Researcher: The target is the bacterial protein RnfH: MISIIIAYSTPEKQVEIPLTVEESCTLVVAVKRSGILQQFPEINLSQAIVGIHNKRTALDAGLRDGDRIEIYRPLTMDPKQARLLRAKRGKIRRMVRGEAG

The starting design is a 79-residue minibinder: SDPPNYELLAVKNVFITLKDKKYFLQINVYRDPDGELFGLGIIELKDGYIGFEVPLDENGEPKPLSEKQKEKIEKVIAQ

Folding the sequences together gives this model.
């Protein structure tokens, strides 16, 4: 058995769920077992970004004792916007709210 | 067209304080098509987002925002 944490953070909500699982448990199984998807139905795991220790991690990844699994909202810029910011270093871009990344 | 192969490598969430207010900063670290790392900072606001480049250290880790960069961000938020 290993001890892990499932975390989900937004500006309005910061949640950590401690969980004890078998050593063979995968990331996706741990997330589903934690109940976090029921508590936060806005999480779509097929589109979510998930990581361990700030590094993006596959859903079928194995776990280690003390791992903190974090579910990130898919806040991204499209590649065109990223290139523009990079070309104009120091610029801060304000964008209207949208689901498109 | 654009060959938009920015590969998302890492994400970090951190609260930052800008002039008496706490903001939620998400930092995405991408690899660009040339293999260079690019840090993208995103602050979600009630009516939208702001985006800016976050400098990375030699290990590809986000550096703390400078006071000058924080001031620029504050001014854009206030608009």
């Amino acid at each position: 058995m290993i001890s892990i944490i499932i975390a989900y953070s937004t500006p309005e909500k910061q949640v950590e769920i401690p969980l004890t699982v078998e050593e063979s448990c995968t990331l996706v199984v741990a997330v589903k077992r934690s109940g976090i998807l029921q508590q936060f139905p806005e999480i779509n795991l097929s589109q979510a970004i998930v990581g361990i220790h700030n590094k993006r991690t596959a859903l079928d990844a194995g776990l280690r004792d003390g791992d903190r699994i974090e579910i990130y909202r898919p806040l991204t810029m499209d590649p065109k916007q990223a290139r523009l910011l990079r070309a104009k270093r120091g610029k801060i871009r304000r964008m209207v709210r949208g689901e498109a990344g | 067209s654009d060959p938009p192969n920015y590969e998302l490598l890492a994400v970090k969430n951190v609260f930052i304080t800008l002039k008496d207010k706490k903001y939620f900063l998400q930092i995405n670290v991408y690899r660009d098509p040339d293999g260079e790392l690019f840090g993208l900072g995103i602050i979600e606001l009630k009516d939208g987002y702001i985006g800016f480049e976050v400098p990375l250290d030699e290990n590809g880790e986000p550096k703390p925002l400078s006071e000058k960069q924080k001031e620029k961000i504050e001014k854009v938020i206030a608009q």

Where do they meet?

Modeller: The binder lays a four-stranded sheet against the target. Strand 1 pairs with the target's backbone at Asn54 and Arg56, and strand 4 with its tail at Arg93 and Met95. The sheet's face meets the target's stretch from Leu75 to Arg86, while the binder's helix touches the target's Ile92. All structures and outcomes here are computed, not measured, and real binding may differ.

Researcher: What does Phe15Tyr do in the binder's strand 1?

Modeller: Predicted affinity rises, and this candidate becomes the parent, the design that further changes build on. Phenylalanine only rests against the target's Gln14. Tyrosine keeps that contact and adds hydrogen bonds to the backbone of the target's Thr10, Lys13 and Gln14. Its hydroxyl probably satisfies exposed backbone groups that a plain ring cannot.

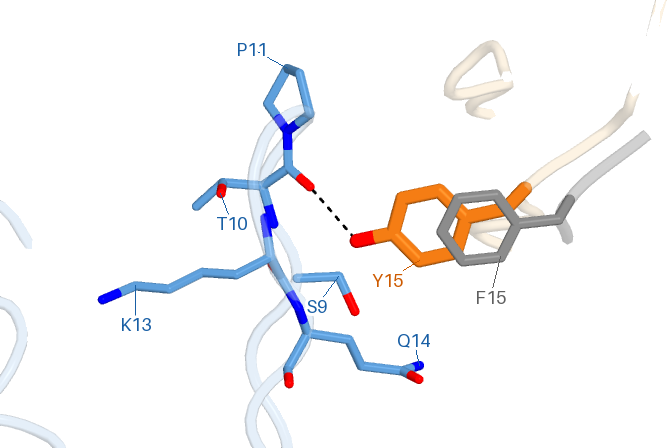
Phe15Tyr beside the target's Thr10, Lys13 and Gln14, with the old side chain gray, the new one orange and target residues blue. Each close-up shows one of several predicted models, with close polar atoms joined by dashes; the description keeps to bonds found in a majority of the models.

Researcher: And Asn13His, on the same strand?

Modeller: That brings a large predicted loss, so the parent stays. Asparagine hydrogen-bonds to the target's Glu70. With histidine, the complex cannot be placed reliably, so there are no new contacts to interpret. The ring may not reproduce the smaller amide's fit.

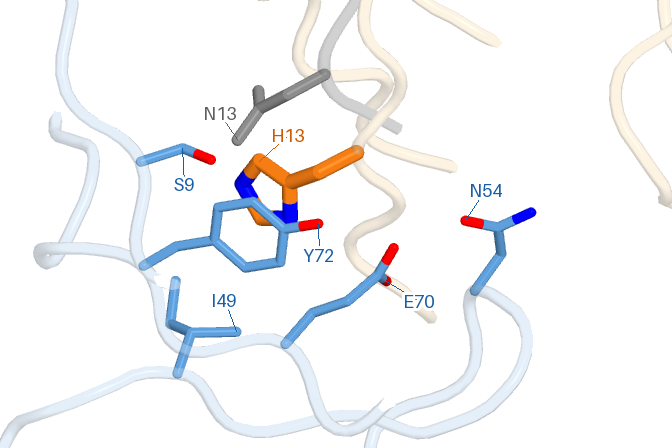
Asn13His with the target's Ser9, Glu70 and Tyr72.

Researcher: What about Val29Thr/Val76Leu, in strand 2 and the helix?

Modeller: The pair is predicted to be advantageous and is carried forward. Position 29 has no consistent target contact either way. Leu76 keeps valine's contacts with the target's Ile92 and Arg94, including a backbone hydrogen bond, and also reaches Arg93. Longer reach may improve packing against the tail, though neither change is tested alone.

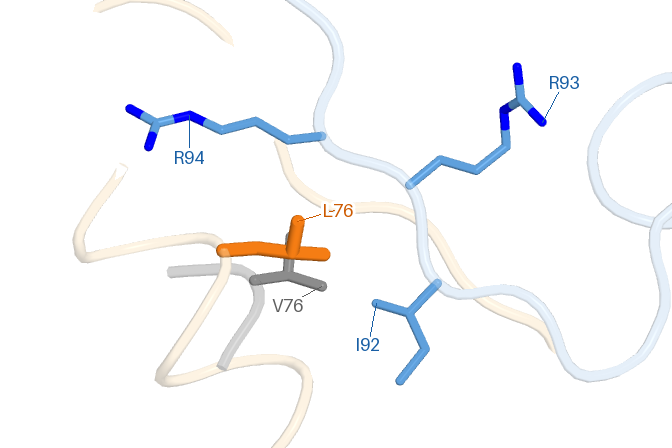
Val76Leu with the target's Ile92, Arg93 and Arg94.

Researcher: How does Tyr15Trp compare with that parent?

Modeller: Predicted affinity falls sharply, and tyrosine stays. Tryptophan still touches the target's Pro11 and Gln14, but the backbone hydrogen bonds to Thr10, Lys13 and Gln14 disappear. Together with the phenylalanine result, this suggests that a well-placed hydroxyl matters more here than aromatic surface.

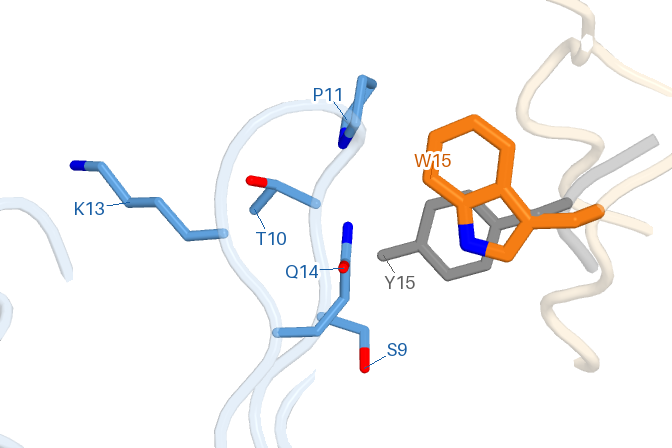
Tyr15Trp with the target's Thr10, Pro11, Lys13 and Gln14.

Researcher: What happens with Leu40Glu/Glu53Lys, in strands 3 and 4?

Modeller: The predicted effect is negative, so neither is kept. Leu40 lies against the target's Ala82, whereas glutamate hydrogen-bonds to Thr76 and the backbone of Met77 and Asp78. Lys53 pairs with the backbone of the target's Ala82 but gives up glutamate's salt bridge to Arg86. The whole binder shifts. Both the lost hydrophobic contact and a positive charge near arginines could contribute.

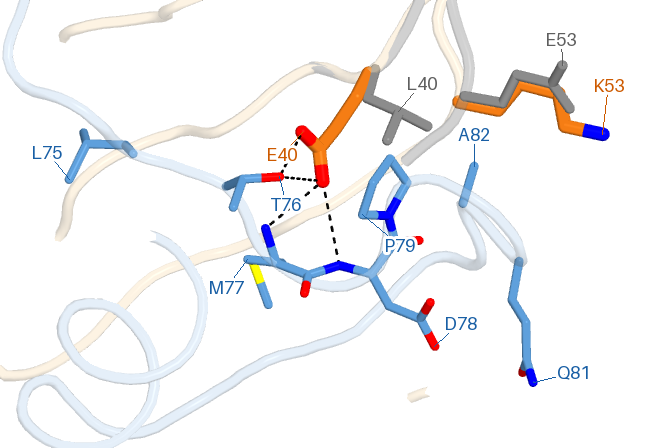
Leu40Glu/Glu53Lys near the target's Thr76, Met77, Asp78 and Ala82, with the old binder laid onto the new pose.

Researcher: And Phe24Tyr, in strand 2?

Modeller: It is predicted to be severely damaging and is dropped. Phenylalanine nestles against the target's Ser9, Thr10 and Pro11, while tyrosine yields no dependable binding arrangement. Perhaps this spot lacks room or a partner for a hydroxyl, although the same swap is favored at binder position 15.

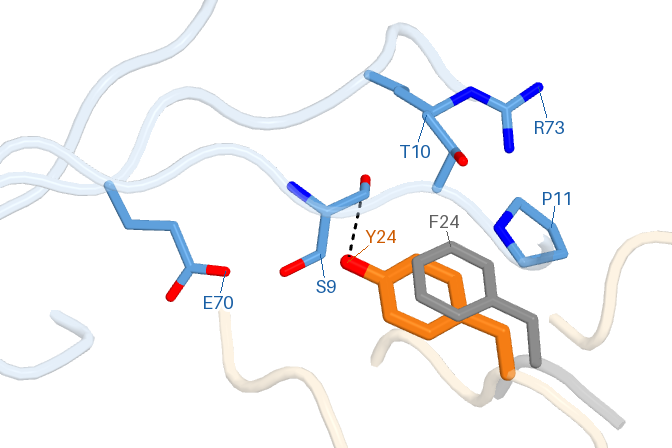
Phe24Tyr with the target's Ser9, Thr10 and Pro11.

Researcher: What comes of Asn13Ser/Ile50Leu, in strands 1 and 4?

Modeller: A steep predicted loss, leaving the parent unchanged. Serine only grazes the target's Glu70 and loses asparagine's hydrogen bond to it. Leu50 keeps isoleucine's contact with the target's Arg94 and adds Ile92. Serine's short reach is the likelier problem, but the pair cannot be separated.

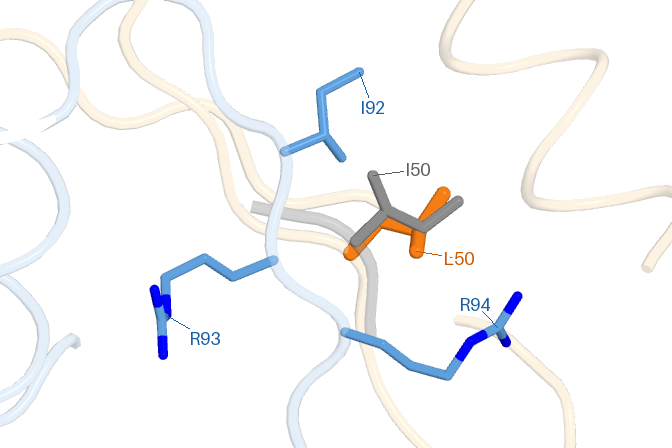
Ile50Leu with the target's Ile92, Arg93 and Arg94.

Researcher: How about Ile42Ala/Tyr49Phe, in strands 3 and 4?

Modeller: Together they are predicted to boost binding, giving a new parent. Position 42 moves its contact from the target's Met77 to Thr76. Phe49 loses tyrosine's hydrogen bond to the target's Gln81, yet touches Thr76, Met77, Gln81 and Met95 and retains the backbone pairing with Met95. A smaller neighbour and a nonpolar ring may let these surfaces settle together, though the credit cannot be divided.

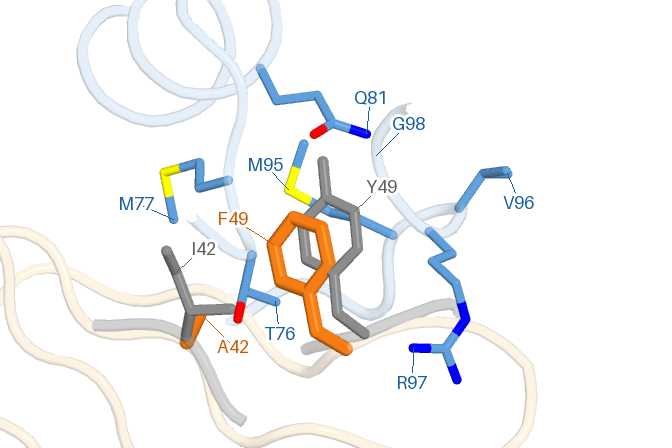
Ile42Ala/Tyr49Phe with the target's Thr76, Met77, Gln81 and Met95.

Researcher: What does Ala10Ser/Asn13Thr do to strand 1?

Modeller: Predicted affinity drops heavily, and both are discarded. Position 10 skims the target's Asn54, Lys55 and Arg56 with either side chain. Thr13 still touches the target's Ser9 but loses Tyr72 and the hydrogen bond to Glu70. As with the histidine and serine candidates, this points to asparagine's particular length and shape, without clearing Ser10.

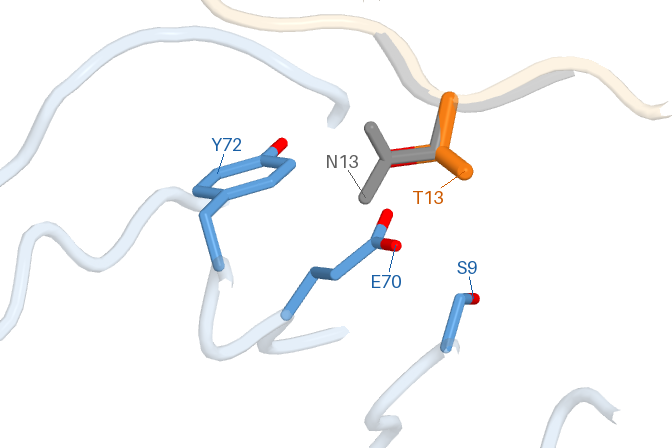
Asn13Thr with the target's Ser9, Glu70 and Tyr72.

Researcher: And Pro33Glu, in the loop after strand 2?

Modeller: This gives a predicted gain and joins the parent. Proline makes no lasting target contact, whereas glutamate forms a salt bridge with the target's Arg83. The binder's Pro4 also gains a backbone hydrogen bond to that arginine. An acid plausibly suits this positively charged helix.

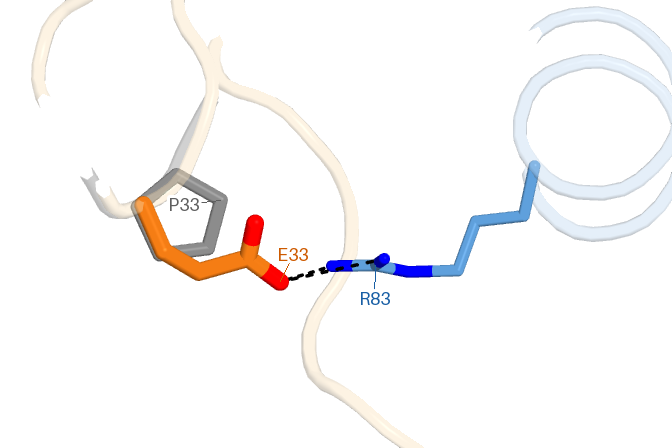
Pro33Glu with the target's Arg83.

Researcher: What about Ala42Glu, in strand 3?

Modeller: It is predicted to diminish binding, so alanine remains. Alanine simply touches the target's Thr76; glutamate hydrogen-bonds to Thr76 and the backbone of Met77. However, the binder's Leu8 and Val11 lose the target's Leu75. The new bonds may not repay the cost of burying a charge and disturbing nearby packing.

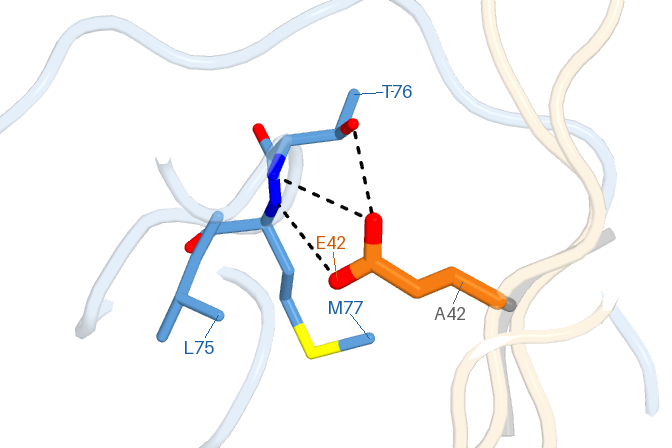
Ala42Glu with the target's Leu75, Thr76 and Met77.

Researcher: How does Gly41Phe/Gly51Pro fare, in strands 3 and 4?

Modeller: The predicted effect is strongly negative, and the glycines stay. Phe41, like glycine, hardly reaches the target's Met77. Pro51 touches the target's Leu85 and Met95 but loses the backbone pairing with Arg93, probably because proline has no amide hydrogen to donate. The binder's Leu9 also unpairs from the target's Arg56. Either change might distort the sheet.

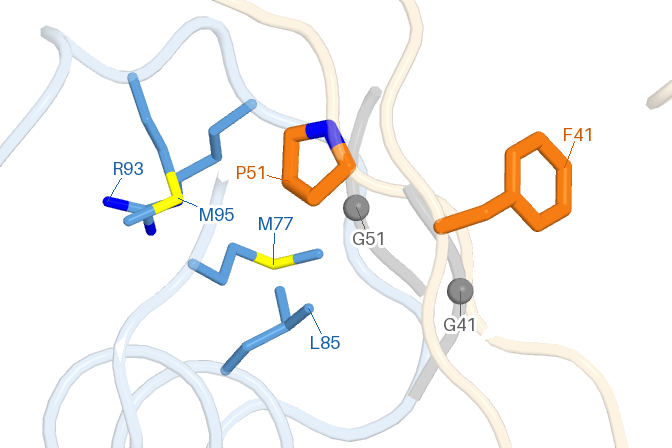
Gly41Phe/Gly51Pro with the target's Met77, Leu85, Arg93 and Met95.

Researcher: And Gln69Glu, in the helix?

Modeller: It is predicted to be tolerated, with no advantage, so the parent stands. Glutamine rests against the target's Ile92, and glutamate only brushes it. That contact seems to contribute little, and the new charge forms no salt bridge.

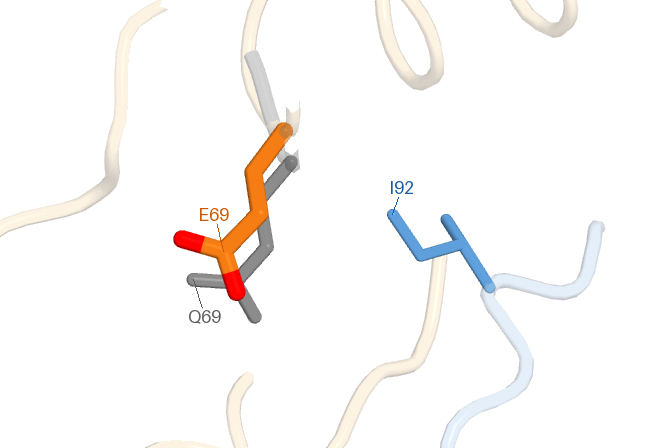
Gln69Glu with the target's Ile92.

Researcher: What does Phe38Tyr do in strand 3?

Modeller: Predicted affinity falls, and phenylalanine is retained. Both rings lie against the target's Arg86, and the hydroxyl adds no hydrogen bond to the target. Meanwhile, the binder's Pro4, Asn5 and Tyr6 lose contacts with the target's Arg83, Pro79 and Ala82, respectively. The hydroxyl may nudge that opening loop aside.

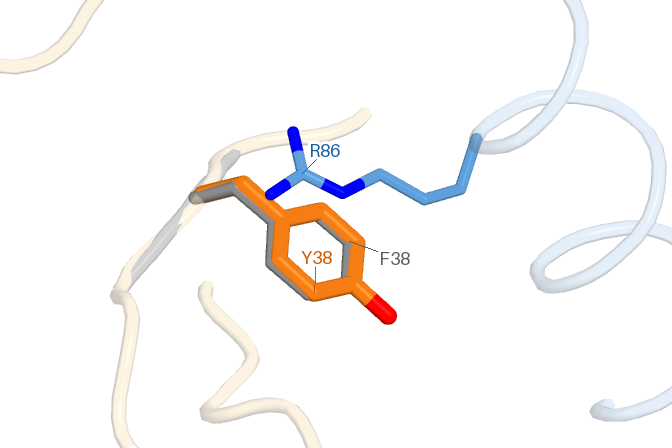
Phe38Tyr with the target's Arg86.

Researcher: What about Glu36Asp/Gly48Ala, in strands 3 and 4?

Modeller: Predicted affinity is essentially unchanged, and the pair is not adopted. The shorter Asp36 loses the salt bridge to the target's Arg86, while position 48 stays at the fringe of Met95, Val96 and Arg97. That bridge may be dispensable, unless alanine offsets its loss.

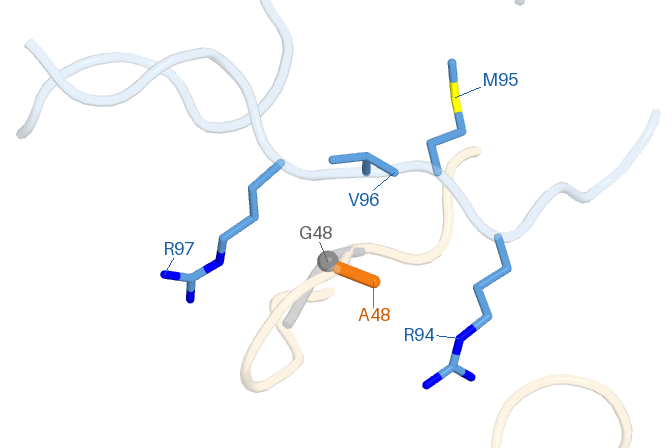
Gly48Ala with the target's Arg94, Met95, Val96 and Arg97.

Researcher: And Phe49Pro, in strand 4?

Modeller: That is a predicted loss, so Phe49 stays. Proline preserves the backbone pairing with the target's Met95 and still touches Thr76, but no longer covers Met77, Gln81 or Val96. The larger aromatic ring probably fills a space that proline leaves open.

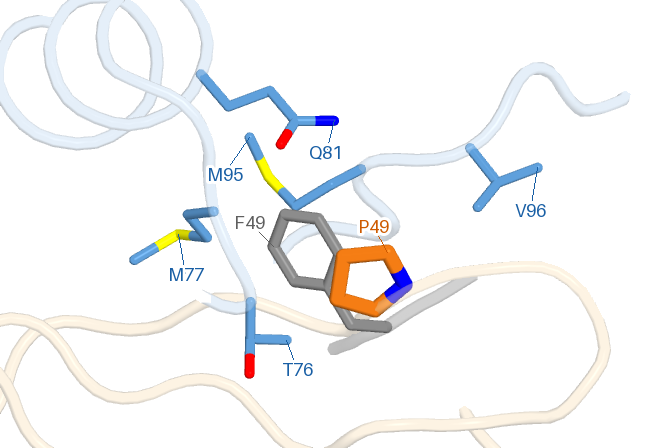
Phe49Pro with the target's Thr76, Met77, Gln81, Met95 and Val96.

Researcher: What follows from Glu33Asp/Lys72Phe, in a loop and the helix?

Modeller: The combination is predicted to be damaging and is set aside. Asp33 keeps the salt bridge to the target's Arg83, and Phe72 touches the target's Ile92 as lysine does. These contacts do not explain the outcome.

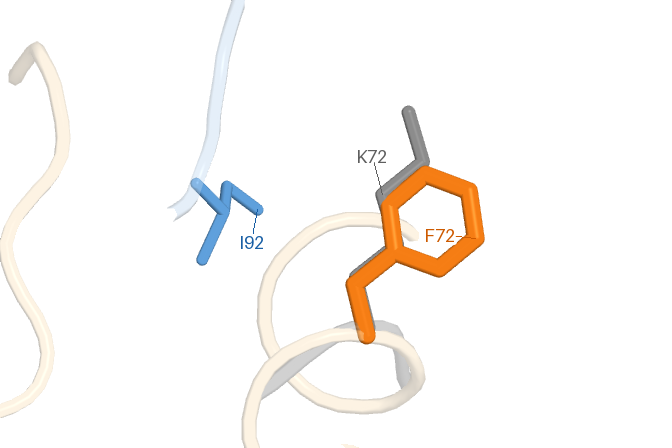
Lys72Phe with the target's Ile92.

Researcher: How about Asp47Glu, in the loop before strand 4?

Modeller: The predicted effect is neutral, and the parent keeps aspartate. In this parent it only skirts the target's Arg94, Val96 and Arg97, and glutamate just grazes Arg94. With neither acid firmly engaged, the extra length seems unimportant.

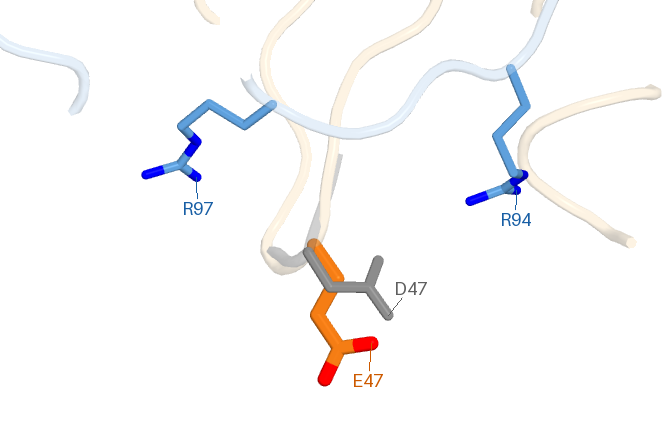
Asp47Glu with the target's Arg94 and Arg97.

Researcher: And Asn5Leu/Leu40Ser, in the opening loop and strand 3?

Modeller: Predicted affinity declines, and neither is carried forward. Leu5 keeps asparagine's contact with the target's Pro79 and adds Lys80. Ser40, however, scarcely reaches the target's Met77, Ala82 and Leu85, all of which leucine covers. Like the glutamate candidate, this suggests that position 40 needs hydrophobic bulk, though both involve a second change.

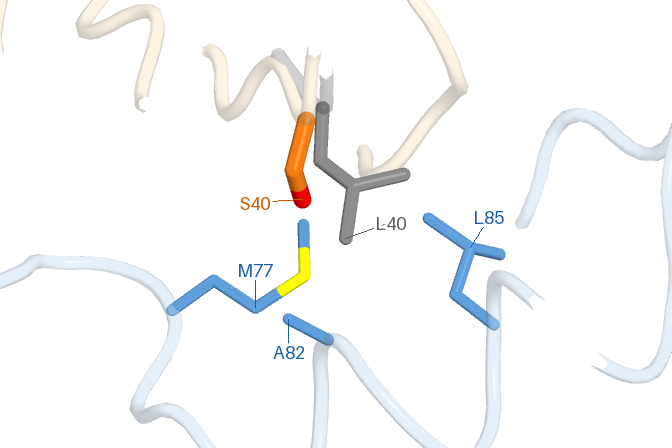
Leu40Ser with the target's Met77, Ala82 and Leu85.

Researcher: Which design comes out best overall?

Modeller: The one combining Phe15Tyr, Val29Thr/Val76Leu, Ile42Ala/Tyr49Phe and Pro33Glu. Its predicted affinity is far above that of the start, and its interface is modelled with confidence.

Its sequence is: SDPPNYELLAVKNVYITLKDKKYFLQINTYRDEDGELFGLGAIELKDGFIGFEVPLDENGEPKPLSEKQKEKIEKLIAQ

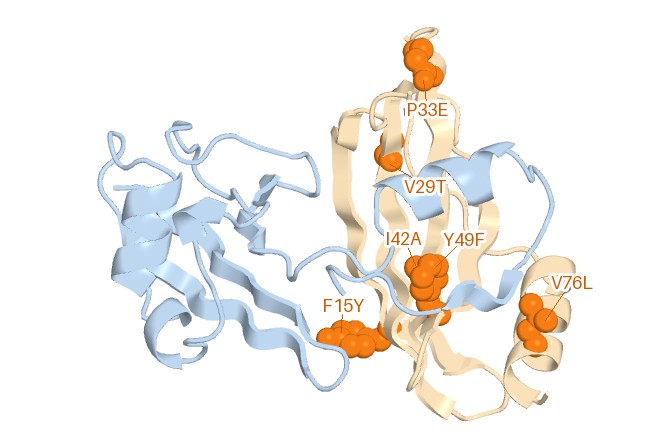
The whole final complex, with the target pale blue, the binder pale orange and side chains that differ from the start as orange spheres.

Researcher: So what does this target want from a binder?

Modeller: The predictions favor backbone pairing along both sheet edges, with binder positions 9 and 11 meeting the target's Arg56 and Asn54, and positions 49 and 51 meeting its Met95 and Arg93. They also favor precisely fitted side chains: the binder's Asn13 bonding to the target's Glu70, Tyr15 offering its hydroxyl to the backbone around the target's Lys13, and Phe24 lying against the target's Pro11.

Across the sheet's face, they favor nonpolar binder residues: Phe38, Leu40 and Phe49, with a small Ala42, although the evidence for Leu40 comes from paired changes. The same caveat applies to the binder's Leu76 beside the target's tail. At the rim, an acid at binder position 33 suits the target's Arg83, while the similar residues tried at 36, 47 and 69 make little predicted difference.

The predictions argue against replacing Asn13, putting tryptophan at 15, adding hydroxyls to the rings at 24 and 38, placing acids at 40 or 42, and introducing proline at 49 or 51. Extra hydrogen bonds appear worthwhile only when the surrounding packing survives.